# Nanobody edits against a Streptomyces lasso peptide biosynthesis PqqD family chaperone

Target: MPLSVSLAPDITSTRTPGGMILLNTRTGRYWQLNETGALILEHLLAGGSCTSAVAELRIRHPEAADRVEADTKALLSSLKSAKLVTS

Starting nanobody binder, numbered sequentially rather than by an antibody scheme: EVQLVESGGGLVQPGGSLRLSCAASGRTSSIYSMAWFRQAPGQEREFVAGIILAFGFSLYADSVRGRFTNSRDNSKNTLYLQMNSLRAEDTAVYYCAASPKRSPDIYEEPSEYDYWGQGTLVTVSS

Predicted complex (target, then binder):
Amino acid sequence: MPLSVSLAPDITSTRTPGGMILLNTRTGRYWQLNETGALILEHLLAGGSCTSAVAELRIRHPEAADRVEADTKALLSSLKSAKLVTS
Amino acid sequence: EVQLVESGGGLVQPGGSLRLSCAASGRTSSIYSMAWFRQAPGQEREFVAGIILAFGFSLYADSVRGRFTNSRDNSKNTLYLQMNSLRAEDTAVYYCAASPKRSPDIYEEPSEYDYWGQGTLVTVSS
């Protein structure tokens, strides 16, 4: 059970009006997240858990409540696979 | 049983902008990820940009970095590609592709995508 999530070395995040940009400052490569993805990542970076991120997203998006847990876990997997975060 | 239709191609001068649309229909709830590819004459299809739809996780090819942006209109099941600062080497037929595979990776290989549109021609020429 991961206890914390951090941005990987050389990765910065910048909030945008509808989401977030993750930049690798060494390579210049970047990724984007929409608002949902940004909220998940911000929650995890602040020390929250996947469980608490899911709870918050269910409040914000009750129409997607049955997908939120799977989507949150999938996002974390994608961020780790792209080497954007460590835990 | 997913259909993809691209639109928005055309002739544009270098330095100009264009926005492509990819309208999805059919079993659109089964789509996990989408991508744009392009193919210039005599070349293989080249990855341009990809997105995992649920959280908007997007990746761009180095050749278009900083110039092209994915966006999505959930209410219309439409993926957009905003293309700015266009160059002659951006001339190609642009294809929209989609995959139902739930994967942590954004695939850059055409063979990883199940559904394809017909393409829309973008010509950058003075």
């Amino acid at each position: 059970m991961p206890l914390s999530v951090s941005l990987a070395p050389d990765i910065t995040s910048t909030r945008t009006p509808g989401g977030m940009i993750l930049l690798n400052t060494r390579t210049g490569r970047y990724w984007q997240l929409n608002e949902t993805g940004a909220l998940i990542l911000e929650h995890l970076l602040a020390g929250g858990s996947c469980t608490s991120a899911v709870a918050e997203l269910r409040i914000r998006h009750p129409e997607a409540a049955d997908r939120v847990e799977a989507d949150t876990k999938a996002l974390l997997s994608s961020l780790k696979s792209a080497k954007l975060v460590t835990s | 049983e997913v259909q993809l239709v691209e639109s928005g191609g055309g002739l544009v001068q270098p330095g100009g902008s264009l926005r492509l649309s990819c309208a999805a229909s059919g079993r659109t709830s089964s789509i996990y990820s989408m991508a744009w590819f392009r193919q210039a004459p005599g070349q293989e299809r080249e990855f341009v940009a990809g997105i995992i739809l649920a959280f908007g996780f997007s990746l761009y090819a180095d050749s278009v970095r900083g110039r092209f942006t994915n966006s999505r209109d959930n209410s219309k099941n439409t993926l957009y590609l905003q293309m700015n600062s266009l160059r002659a080497e951006d001339t190609a037929v642009y294809y929209c592709a989609a995959s139902p595979k739930r994967s942590p990776d954004i695939y850059e290989e055409p063979s990883e995508y199940d559904y394809w549109g017909q393409g829309t021609l973008v010509t950058v020429s003075s």

All structures and binding effects here are predictions from modelled interfaces, not measurements.

## 1. P100V, D105E, Y107E

For the P100V, D105E, Y107E mutant, binding to the target probably improves, and it replaces the starting design as the incumbent, the best design so far. All three edits lie in CDR3. Positions 100 and 107 make no stable target contact before or after, and E105 keeps the hydrogen bond that D105 made to target S81. These contacts explain neither the gain nor which edit produces it.

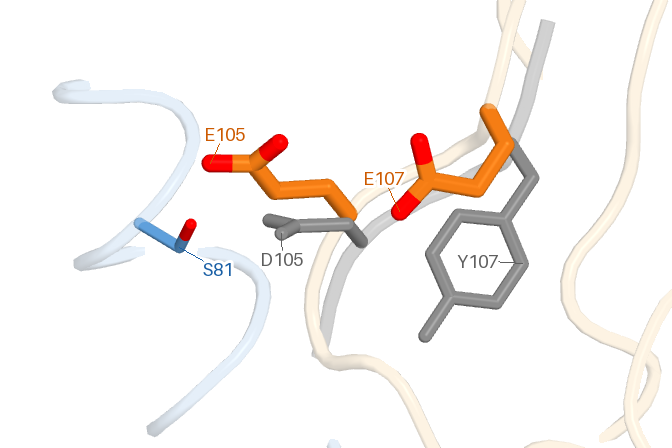
D105E and Y107E are shown with target S81, with old side chains in gray, new ones in orange and target residues in blue. Only one of the repeated predictions is pictured each time, with dashes for its possible hydrogen bonds; the discussion ignores those that don't recur across predictions.

## 2. F57P, S58Y

With F57P and S58Y present, the binder's hold is expected to loosen greatly. In the incumbent's CDR2, F57 rests against target W31, L33, S78 and L84, while S58 forms a backbone hydrogen bond with target strand residue Q32. The mutant cannot be placed reliably. Proline removes the aromatic ring and may distort the neighboring backbone pairing, though tyrosine could also contribute.

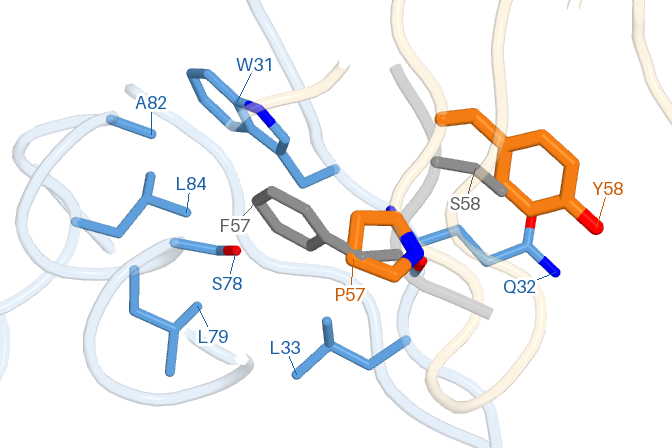
F57P and S58Y appear with target W31, Q32, L33, S78 and L84.

## 3. F55K, S58H, E108Y

F55K, S58H and E108Y together mark a large predicted regression from the incumbent. CDR2 residue F55 hydrogen-bonds through its backbone to target N34 and lies against target helix residues T36, G37, I40, D71, T72 and L75. In CDR3, E108 forms a salt bridge with target R29. No dependable bound arrangement emerges for the mutant, which loses a ring and an acid while also changing the strand-pairing residue S58, so the cause is unresolved.

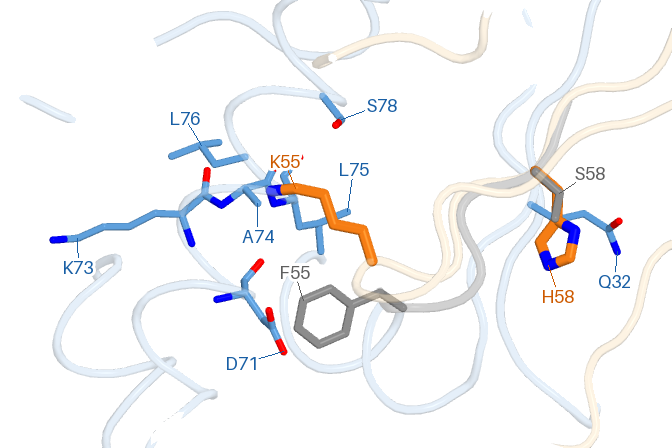
F55K and S58H are laid onto the earlier design's pose, near target Q32, D71, L75 and S78.

## 4. G56W

Against the incumbent, G56W is predicted to make a poorer binder. G56 in CDR2 only grazes target Q32, L33 and N34, whereas tryptophan packs against N34. The added contact brings no benefit, perhaps because so bulky a residue fits awkwardly between F55 and F57.

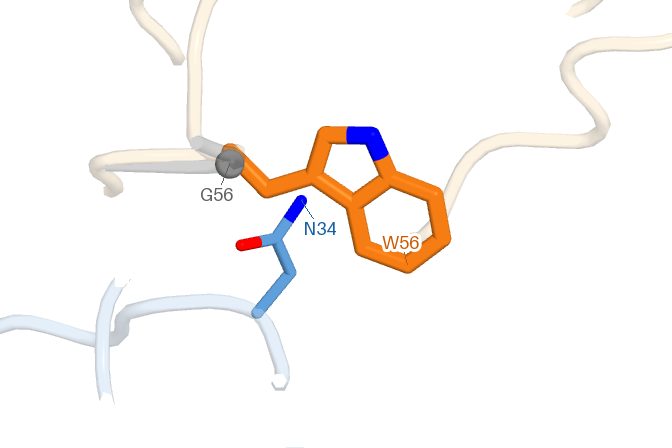
G56W is drawn beside target N34.

## 5. L59I

When L59I is introduced, predicted binding is essentially unchanged, and the incumbent stays. L59 in CDR2 contacts target strand residues R29 and W31, while isoleucine reaches only W31. The salt bridge from binder E108 to target R29 also disappears. This suggests that both lost contacts are dispensable when a hydrophobic side chain still meets target W31.

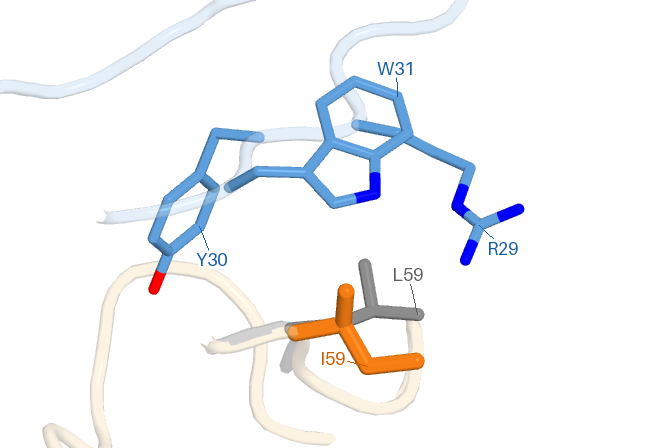
L59I is shown with target R29, Y30 and W31.

## 6. F57R

The F57R mutant probably binds far more weakly than the incumbent. Phenylalanine's contacts with target W31, L33, S78 and L84 give way to an uncertain placement of the binder. This single edit isolates position 57, and the likely problem is a charged side chain in a mostly nonpolar pocket.

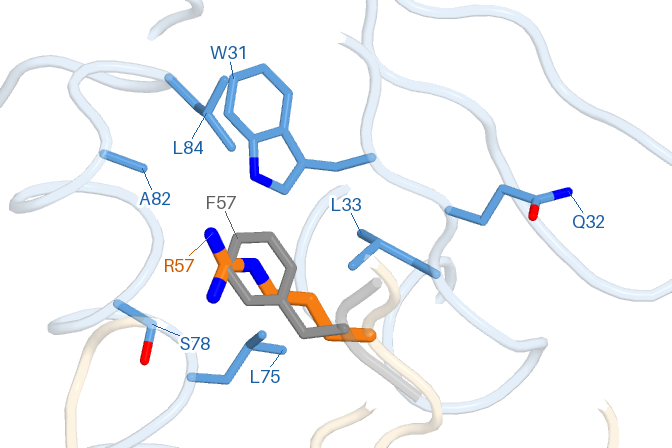
F57R appears with target W31, L33, S78 and L84.

## 7. F57H

Provided F57H is present, the binder's hold is predicted to loosen sharply. Again, no reliable complex is obtained. Histidine keeps a flat ring but is smaller and more polar than phenylalanine, so the pocket at target W31 and L33 seems to need hydrophobicity as well as shape.

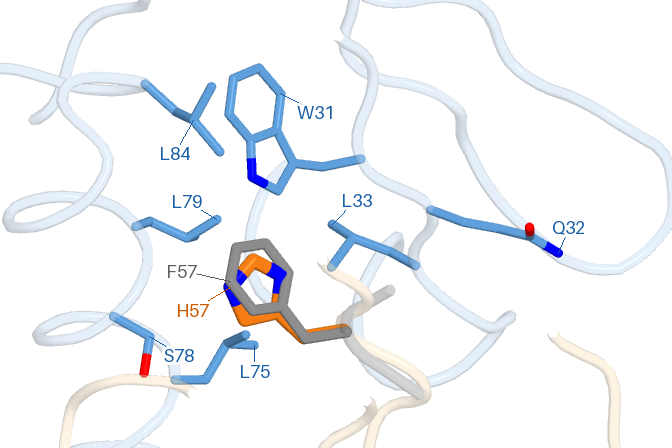
F57H is drawn among target W31, L33, S78 and L84.

## 8. G56Y, P104E

The G56Y, P104E pair is a large computed step back from the incumbent. P104 in CDR3 sits against target helix residues S77 and S81, and its backbone hydrogen-bonds to target S78. The mutant's position on the target is unresolved. Bulk at 56 could hurt, as with tryptophan, and so could losing proline's rigidity and packing.

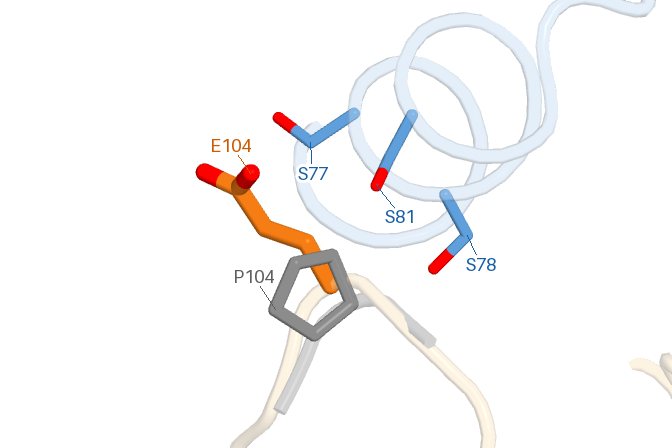
P104E is shown with target S77, S78 and S81.

## 9. A54R, F55E

Together, A54R and F55E are predicted to leave binding about level with the incumbent, which is retained. A54 in CDR2 hardly reaches target D71, but R54 forms a salt bridge with it. E55 gives up most of phenylalanine's contacts, instead lying against target A74 and L75 and hydrogen-bonding to target S78.

The backbone pairing with target N34 shifts to binder G56, and binder Y60 and V64 gain backbone hydrogen bonds to target Y30. Binder Y60 stops packing against target Q32, and binder R65 loses its bond to the target G28 backbone. The new polar contacts plausibly offset these losses.

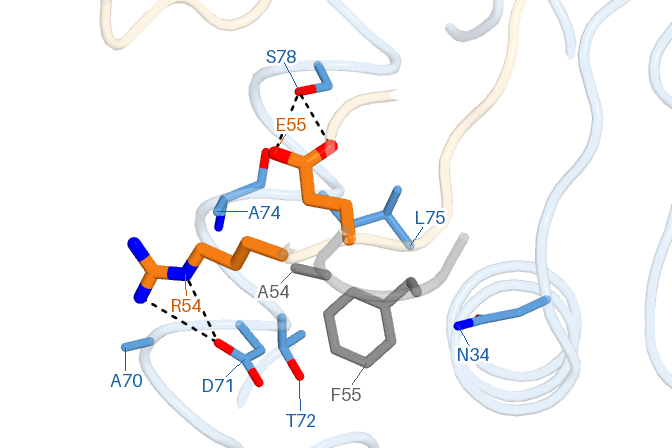
A54R and F55E appear with target N34, D71, A74, L75 and S78.

## 10. G56V, F57I, P104S

When G56V, F57I and P104S enter the incumbent, modelled binding is greatly weakened. The mutant has no trustworthy placement. Isoleucine is hydrophobic but may not cover target W31 and L33 as a ring does. Branching at 56 and the loss of proline beside target S77 and S81 are also possible causes.

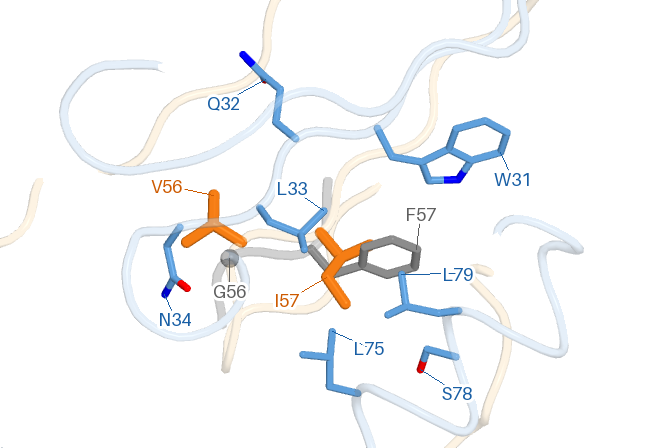
G56V and F57I are drawn with target W31, Q32, L33 and N34.

## 11. F57Y

For the F57Y mutant, binding probably deteriorates, though less than with arginine or histidine. Tyrosine keeps the contacts with target W31, L33 and S78, exchanges target L84 for L75 and L79, and hydrogen-bonds to the target S78 backbone. The six-membered ring apparently preserves the fit, but the new bond may not repay the cost of burying a hydroxyl.

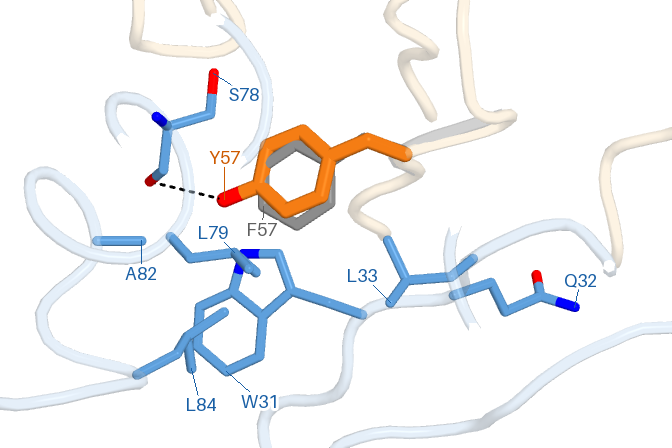
F57Y is shown with target W31, L33, S78, L79 and L84.

## 12. G56N, E105D

With G56N and E105D present, the binder's hold is expected to tighten, and this mutant becomes the incumbent. N56 packs against target N34, which glycine only brushed. E105D restores the starting residue and keeps the hydrogen bond to target S81. Asparagine may supply contact without tryptophan's bulk, but neither edit is tested alone.

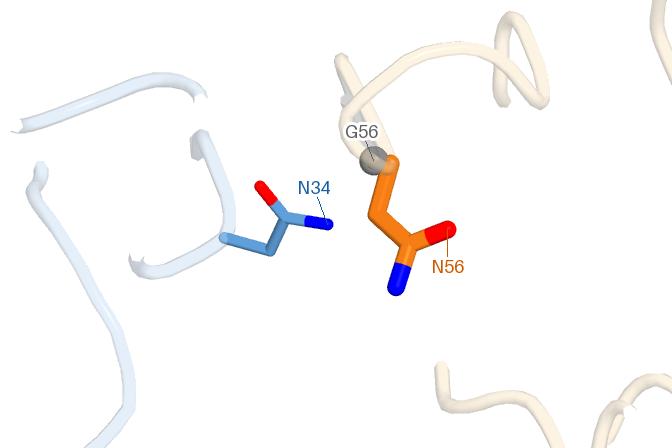
G56N appears beside target N34.

## 13. F55N, N56H, S58F

F55N, N56H and S58F amount to a large predicted regression. In the incumbent, F55 packs broadly against the target, now including target L57, while N56 meets target N34 and S58 pairs with target Q32. The mutant cannot be positioned with confidence. It loses hydrophobic surface at 55 and gains bulk on both sides of F57, and either change could disrupt CDR2.

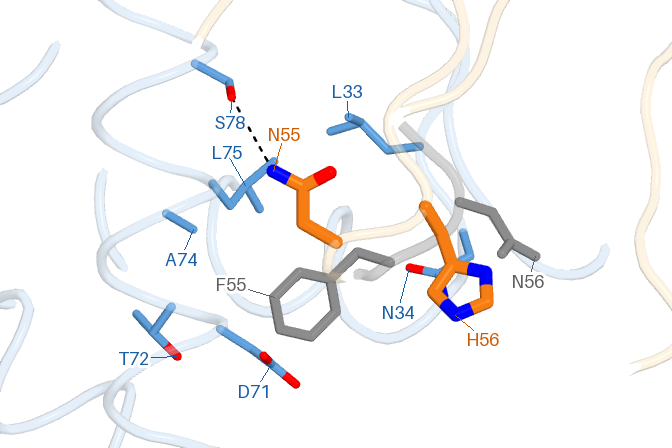
F55N and N56H are drawn with target L33, N34, D71 and L75.

## 14. I52V, S58R

Against the incumbent, I52V with S58R is predicted to make a much poorer binder. I52 in CDR2 only skims target S78, and no reliable arrangement is found for the mutant. Arginine may disturb the backbone pairing of position 58 with target Q32, although shortening I52 could also remove support from the loop.

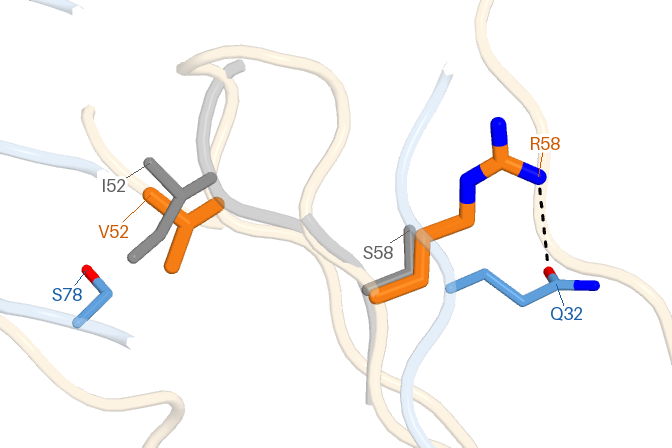
I52V and S58R are shown with target Q32 and S78.

## 15. F57H, S58D

When F57H and S58D are introduced, computed binding falls steeply. The incumbent's F57 contacts target W31, L33, L75, S78, L79 and L84, whereas the mutant's binding mode is uncertain. F57H alone was similarly damaging in the previous incumbent, so this says little about aspartate at 58.

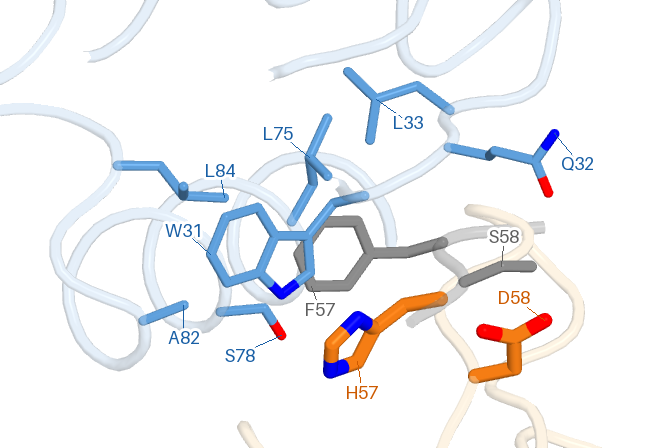
F57H and S58D appear with target W31, Q32, L33 and L84.

## 16. I52T, R102E, P104D

For the I52T, R102E, P104D mutant, binding probably deteriorates greatly. T52 loses the faint contact with target S78, and CDR3 position 102 has no lasting target contact in either form. D104 keeps the backbone bond to target S78 and both touches and hydrogen-bonds to target S77, but no longer packs against target S81.

Binder D105 also loses its hydrogen bond to target S81, while binder F55 gains a backbone bond to target N34. The added acids may repel D105 and pull CDR3 away from target S81, though no edit is isolated.

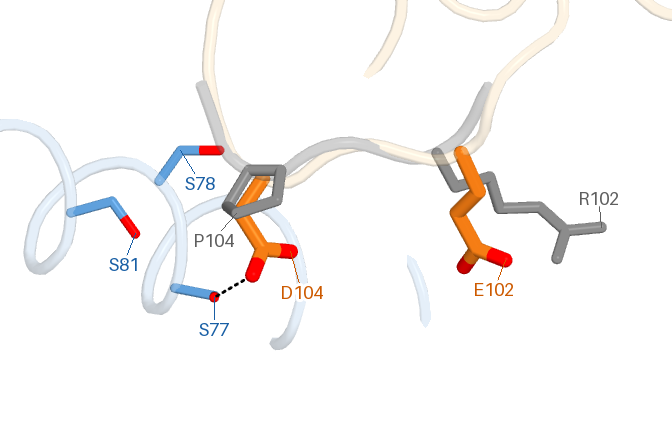
R102E and P104D are drawn with target S77, S78 and S81.

## 17. F55R, N56Y

With F55R and N56Y in place, the binder's hold is expected to loosen greatly. The packing of F55 against the target helices and of N56 against target N34 gives way to an unresolved complex. A positive charge may suit the largely nonpolar site at 55 poorly, and tyrosine again puts a large ring at 56.

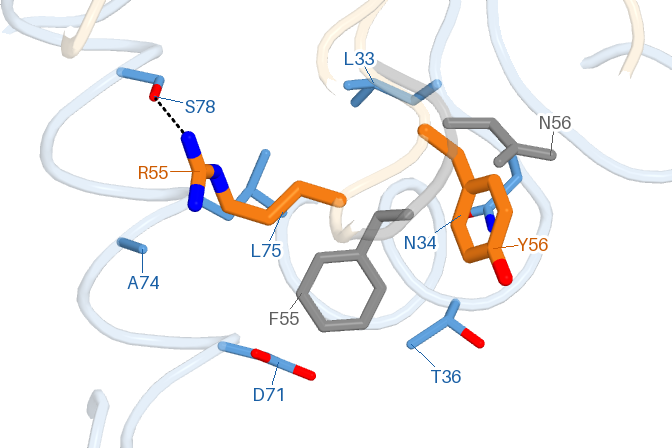
F55R and N56Y are shown with target N34, T36, D71 and L75.

## 18. L59F

L59F is a predicted improvement and becomes the incumbent. Like leucine, phenylalanine contacts target R29 and W31, but its flat ring may pack better against the arginine and indole. Framework residue D62 takes over the salt bridge to target R29 from binder E108, and binder F57 loses contact with target L75. The gain belongs to L59F, whether through direct packing or this rearrangement.

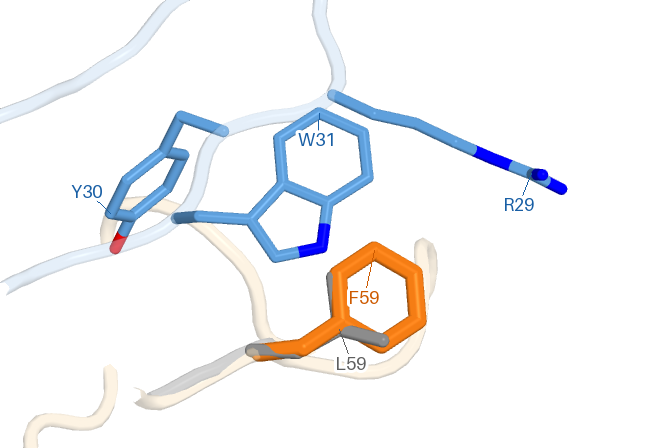
L59F appears with target R29, Y30 and W31.

## What the target wants from a binder

The best design carries G56N, L59F, P100V and Y107E. It is predicted to bind far better than the starting design, with a confidently modelled interface.

Final binder: EVQLVESGGGLVQPGGSLRLSCAASGRTSSIYSMAWFRQAPGQEREFVAGIILAFNFSFYADSVRGRFTNSRDNSKNTLYLQMNSLRAEDTAVYYCAASVKRSPDIEEEPSEYDYWGQGTLVTVSS

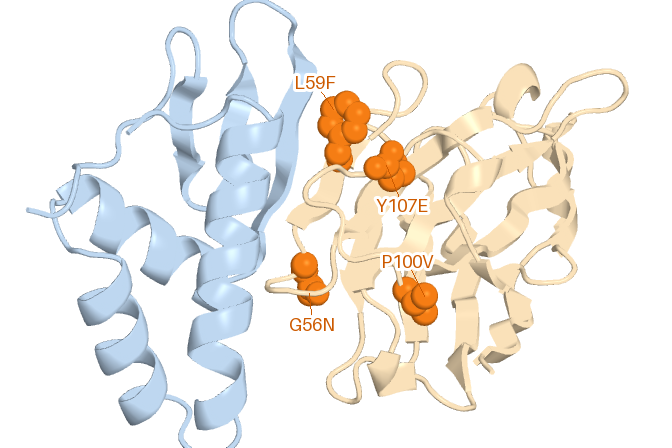
The final complex is shown with the target in pale blue, the binder in pale orange and the side chains changed from the start as orange spheres.

The predictions favor a CDR2 that pairs with the target strand, through the backbones of binder F55 and S58 at target N34 and Q32, and presents hydrophobic rings. The clearest preference is phenylalanine at 57, against target W31, L33, S78, L79 and L84. Phenylalanine also outperforms leucine at 59, beside target R29 and W31. Binder F55 covers target helix residues including I40 and L75, although glutamate there is tolerated alongside R54. Position 56 appears to suit a modest side chain such as asparagine.

Around this core, the favored design uses framework Y60, R65 and G66 against target G28, Y30 and Q32, and binder D62 against target R29. In CDR3, P104 and an acid at 105 engage the target helix around S77, S78 and S81.

The predictions argue against polar or charged replacements at 57, even tyrosine, and against large rings at 56. Binder I52, S58 and P104 are best retained, since every mutant changing them fares far worse in the models, though always with other edits present.